# Reading the interface between a minibinder and rifampin ADP-ribosyl transferase

The starting design was an 85-residue, three-helix minibinder against rifampin ADP-ribosyl transferase from Actinomycetes.

Target sequence: MADTPERFREHESGAYFHGTRADLRVGDFLTPGHRSNYRREHISNYVYVTKVLDGAVLAAEMAVGDGRPRVYIVEPQDDVHDDPNVTDKKFPGNPTRSYRSARPVRVVGEMTDWVGHSPEYLRQFRAGLEALRQRGEAVLYD

Starting binder: MDDLESAFFLLFSLMSEVREIGHHMPKSSEDRRRLRRLARKALRRFKALVSADPAERDAYEEEFYRELSELAEAIREFEERVRRR

The two are predicted to dock like this:
């Protein structure tokens, strides 16, 4: 029979994950207008959600603010849309399975059975992103 | 340049998927070993790319995209096998 981990199959139930440092409860709504998880100087017009648990974990670990990383299980009120930053770019489709909602999404649970990333892993992610942004800034000044 | 930043996020998202798959599979699994090998290869290429001189960047980018595509396809094929059983 299948070797697929239980966590892997949870994505297929229609649930979405959202990583944050906010302390929320079942029934709470995540609303657009929170600070971006990756750029603290930006206010996002969307709530970002993903089908990939470990991606939501990384987002929570990278989020600005106080508090521990948390991963919530959320249900959007309306259709979500593909995240245009990672959809139909070099690869067709939405391979990261990342989405965004212009409307609040409802917290329906919390995923606590997850393993965080090592400090070294997080440093690699931060360093890689910074290196690319510096290259992009140089190109933009041309 | 937008494409390279998107590929960076794709790399780490695919590595997240490999990590999640591998966390619950035996170390003897051939699928686990292959996915981990492809993920490490793509990550090594990315590190070489960000360290490359400007004159070599296009070649390193092409190899990075190829290795990312190989990883993405391997994950997709694995997921399809799981669903078809």

Helix 1 supplied most of the interface. Its F8, F9 and F12 lay against the target helix carrying Y121, F125, L129 and L132, while its S16 and R19 held target D54. Binder helix 2 touched the same target helix, and helix 3 reached target K90, F91, R97 and R135.

All structures and effects on binding here were computed, and none was checked by experiment. Each step made one or two swaps in the binder and was compared with the best design so far.

## 1. E61K

E61K was predicted to be harmless. Neither glutamate nor lysine at this helix 3 position touched the target consistently, which probably explains why the charge could be reversed. The starting design stayed in place.

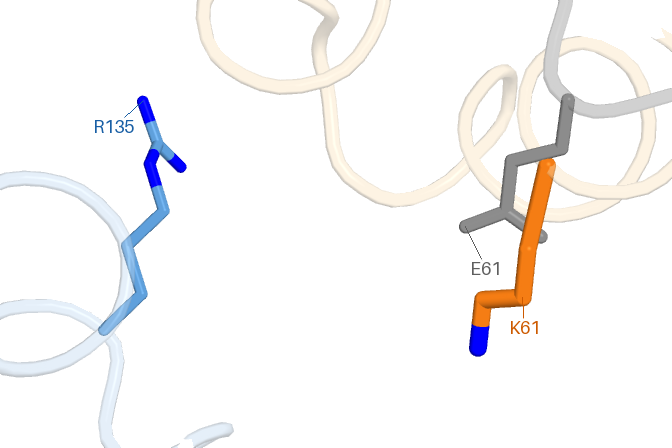
E61K near target R135, with the old side chain in gray, the new one in orange and target residues in blue. The close-ups each come from a single predicted structure, whose polar contacts are dashed; some don't hold up in repeat predictions, and the text doesn't count them.

## 2. F8V+M25I

The prediction for F8V+M25I was harmful. Binder F8 had spanned target F125, G128, L129 and L132, whereas valine reached only F125 and L129, and the pose shifted. Loop position 25 had no stable contact either way. Lost hydrophobic coverage seemed the likelier cause, though the swaps were not separated.

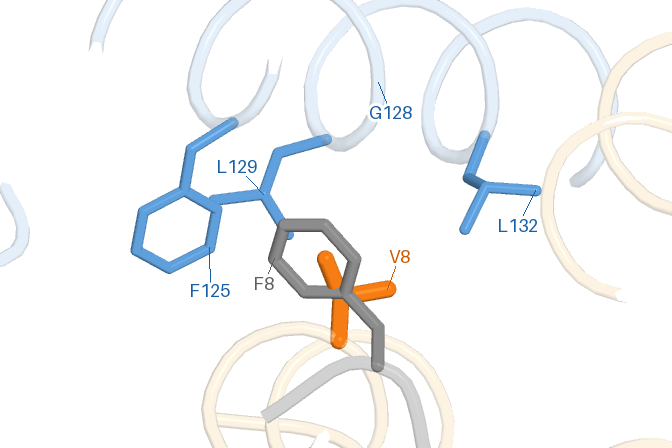
F8V against target F125, G128, L129 and L132.

## 3. S6R+H24Y

S6R+H24Y was predicted to be helpful and became the best design so far. Early in helix 1, arginine traded serine's backbone hydrogen bond to target N85 and contact with K89 for a salt bridge to D88. At the far end, tyrosine still rested on target P5 and R7 but lost histidine's hydrogen bond to R7. Either swap could have supplied the gain.

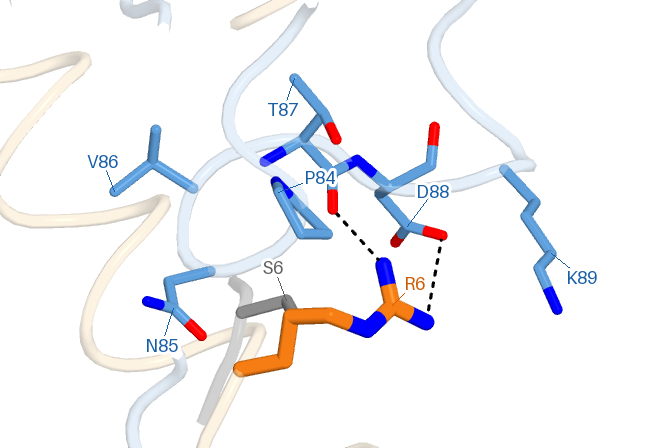
S6R beside the target loop from P84 to K89, including D88.

## 4. L43F+K47M

Two helix 2 swaps, L43F+K47M, were predicted to be harmful. Both original residues had only grazed target Q124. Phenylalanine now leaned on it and methionine brushed G128, but binder F46 lost its contact with G128. The new side chains may have disturbed the existing fit.

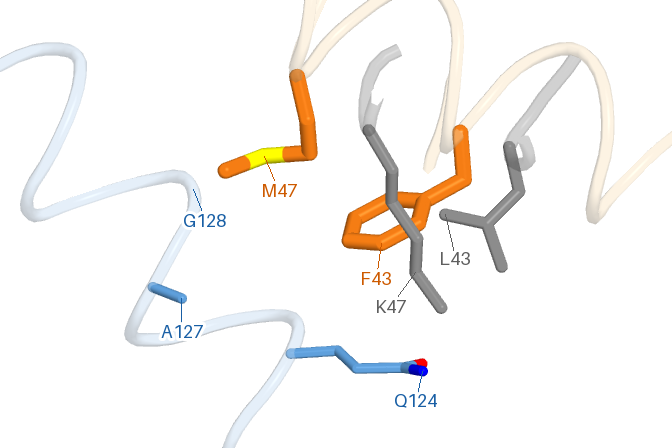
L43F+K47M facing target Q124, A127 and G128.

## 5. L10W+E20H

L10W+E20H was predicted to be very harmful, and the complex could no longer be modeled reliably. In helix 1, L10 had touched target F91, while E20 had contacted R7 and L53 and hydrogen-bonded to the D54 backbone. Tryptophan may have been too bulky, or histidine a poor substitute for the carboxylate.

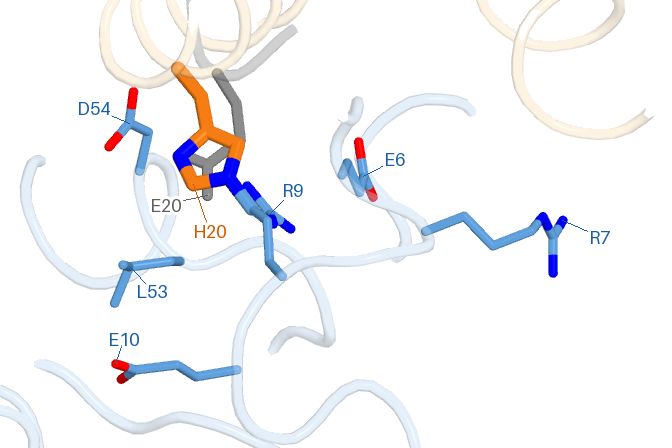
E20H among target E6, R7, R9, E10, L53 and D54.

## 6. R57D

R57D was predicted to be harmful, even though it replaced a like-charge approach between helix 3 and target R135 with a salt bridge. Elsewhere, binder S16 lost its hydrogen bond to target D54, and binder F12 exchanged target L58 for Y121 backbone and Q124 contacts. The new charge pair apparently did not pay for that rearrangement.

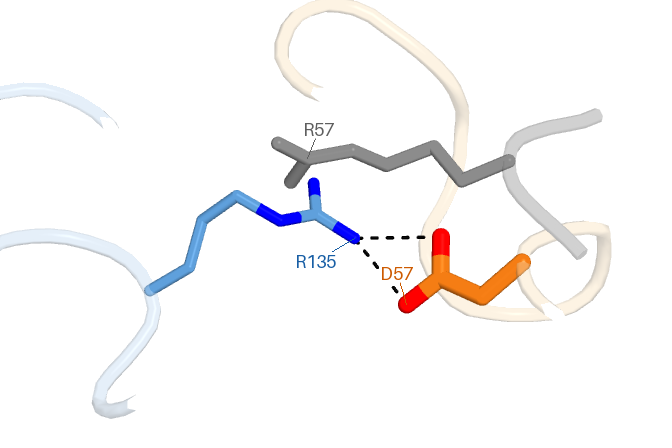
R57D next to target R135.

## 7. F12H

In the middle of helix 1, F12H was predicted to be harmful. Histidine stayed against target Y121 and F125 and added a hydrogen bond to Y121, but lost phenylalanine's contact with L58. This largely hydrophobic patch seemed to prefer the larger, nonpolar ring.

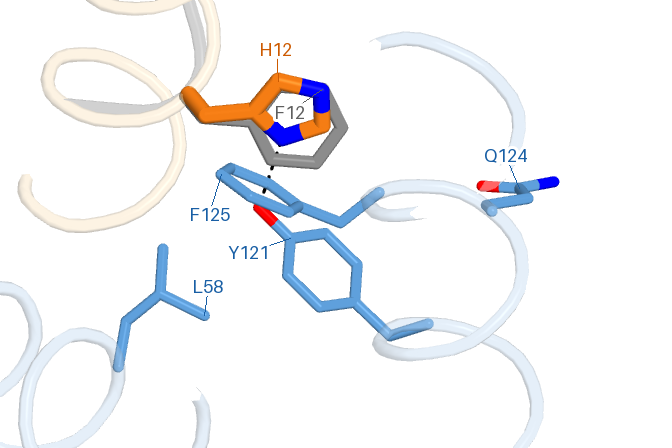
F12H among target L58, Y121, Q124 and F125.

## 8. L68Q+V82L

For L68Q+V82L, both in helix 3, the predicted effect was strongly harmful. Glutamine sat against target F91, which leucine had only skimmed, and L82 kept target F8 but lost P5. A polar amide might suit that aromatic neighbor poorly, but these small contact changes did not explain so large a drop.

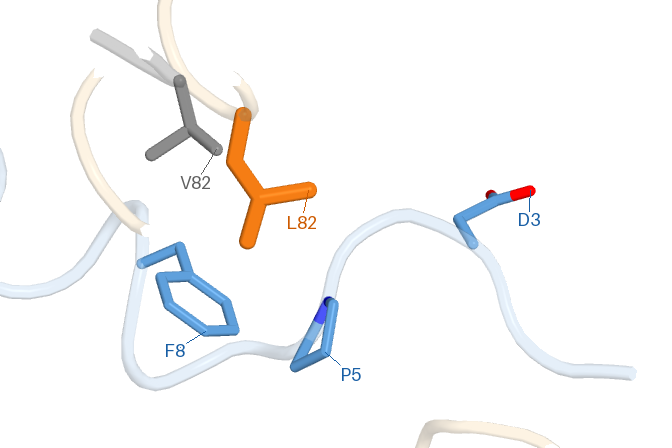
V82L near target D3, P5 and F8.

## 9. M1L

M1L, at the binder's N terminus, was predicted to be harmful. Leucine found target N85, where methionine had no consistent partner in the best design so far. Binder F12 again lost target L58, although the link to this distant swap was unclear.

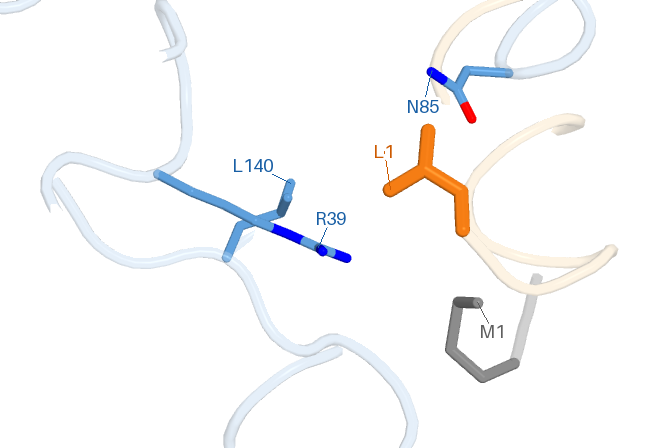
M1L near target R39, N85 and L140, with the old binder laid onto the new pose.

## 10. E5I+K47Q

E5I+K47Q came out as harmless in the prediction and was not kept. Isoleucine in helix 1 settled on target L132 and A138, where glutamate had just brushed L132. Glutamine, like lysine, only grazed target Q124. Binder F9 lost target L129, perhaps offsetting the added packing.

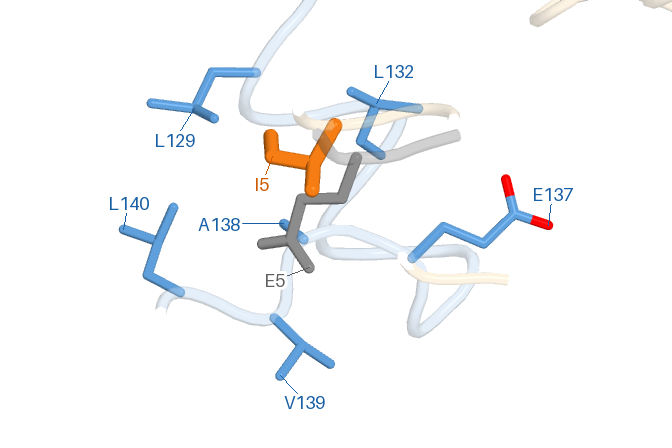
E5I beside target L129, L132 and E137 to L140.

## 11. E20Q+E61N

E20Q+E61N was predicted to be severely harmful, leaving no dependable pose. Binder E61 had lacked a regular partner and had tolerated lysine in step 1, so suspicion fell on E20, beside target R7, L53 and D54. Both designs that replaced E20 lost their pose, suggesting that its carboxylate mattered, though each carried a second swap.

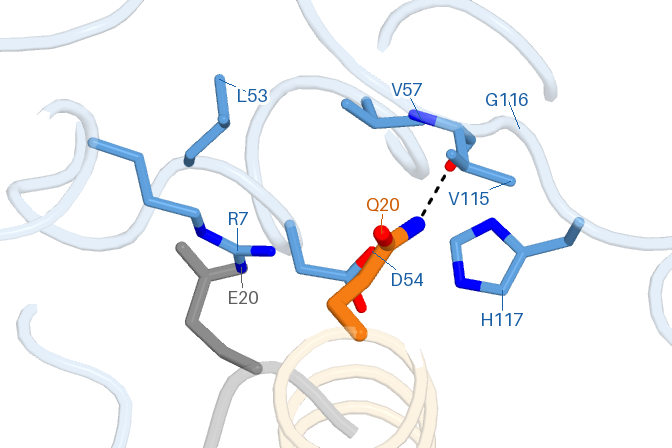
E20Q near target R7, L53, D54, V57 and V115 to H117.

## 12. E17Q

E17Q was predicted to be very helpful and became the best design so far. In helix 1, glutamate had formed a salt bridge with target R7 and touched V52 and T96. Glutamine kept V52 and hydrogen-bonded to the P95 backbone, plausibly because its amide can donate to a carbonyl as a carboxylate cannot.

The surroundings changed too. Binder D3 gained a salt bridge to target K90, binder L10 reached target P95, and binder R83 no longer sat close to the like-charged target R97.

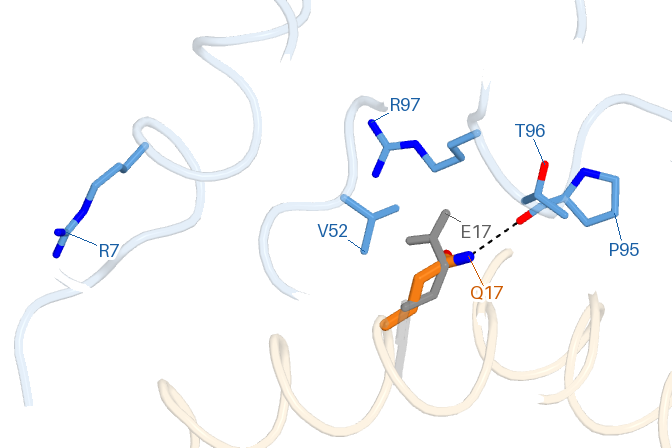
E17Q among target R7, V52, P95, T96 and R97.

## 13. L10T

Shortening a helix 1 side chain with L10T was predicted to be harmless. Leucine had covered target F91, P95 and T96, while threonine kept only T96. Binder L14 picked up P95, possibly compensating. The swap was not carried forward.

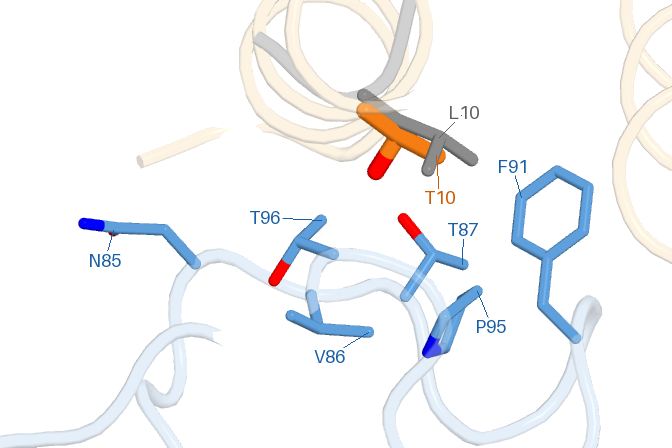
L10T near target N85 to T87, F91, P95 and T96.

## 14. R57M

R57M was also predicted to be harmless, and arginine stayed. Methionine lay against target R135 without the like-charge pairing. Together with the aspartate result, this suggested that the apparent repulsion cost little and that a long side chain suited the position better than a short acid.

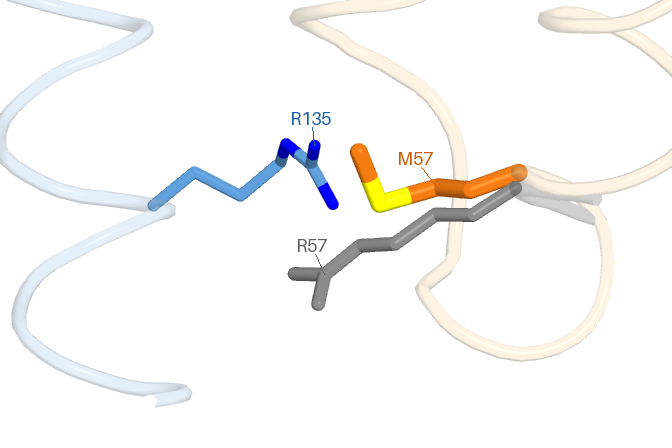
R57M beside target R135.

## 15. Y24S

The models rated Y24S harmless, and it was not adopted. Tyrosine had rested on target R7, whereas serine touched P5, and the distant salt bridge from binder D3 to target K90 disappeared. Neither the ring nor that bridge seemed essential in this background.

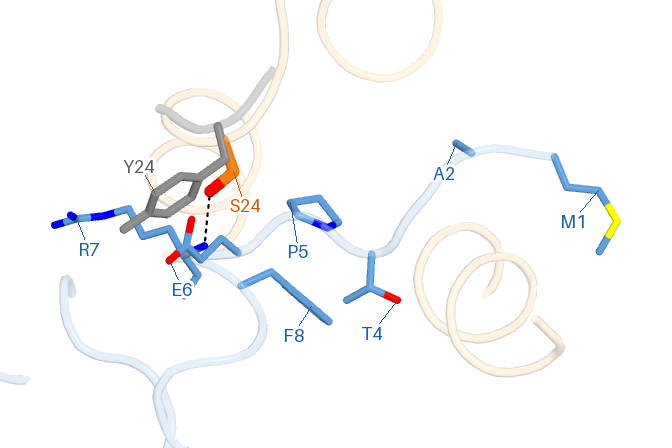
Y24S beside target M1, A2 and T4 to F8.

## 16. Q17N

Q17N was predicted to be harmful. Asparagine kept both the target V52 contact and the P95 backbone hydrogen bond. However, binder S13 lost its bond to the target T96 backbone, binder L10 left target P95, and binder R83 returned close to target R97. Being one carbon shorter, the amide may have reached its partner only at its neighbors' expense.

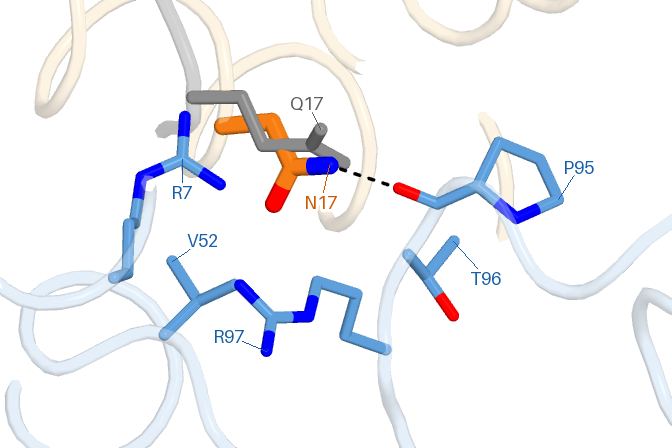
Q17N among target R7, V52, P95, T96 and R97.

## What the target wants from a binder

The best design overall came from step 12 and carried S6R+E17Q+H24Y. It was predicted to bind far better than the start, with a confidently modeled interface.

Final binder: MDDLERAFFLLFSLMSQVREIGHYMPKSSEDRRRLRRLARKALRRFKALVSADPAERDAYEEEFYRELSELAEAIREFEERVRRR

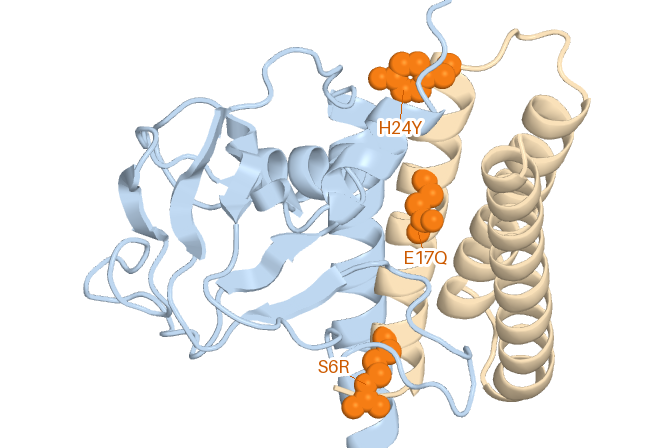
The final complex, with the target in pale blue, the binder in pale orange and side chains that differ from the start as orange spheres.

The predictions favored an interface carried by helix 1. They supported large nonpolar rings at binder positions 8 and 12, covering target L58, Y121, F125, L129 and L132, with the cleaner evidence at 12. At binder position 17 they favored glutamine over both glutamate and asparagine, so a neutral hydrogen-bond donor of the right length seemed to suit the target P95 backbone.

Binder E20 looked worth preserving, as did S16 and R19, which held target D54 but were never swapped. Binder R6 arrived with Y24 and ended up against target N85, so its original salt bridge could not be called essential. Binder positions 10, 24, 57 and 61 each accepted a quite different side chain.

The predictions argued against histidine at 12 and aspartate at 57 and, less directly, against valine at 8, replacing E20, or the paired changes at 43 and 47 and at 68 and 82. A new salt bridge or hydrogen bond was no guarantee of better predicted binding when existing contacts were lost along with it.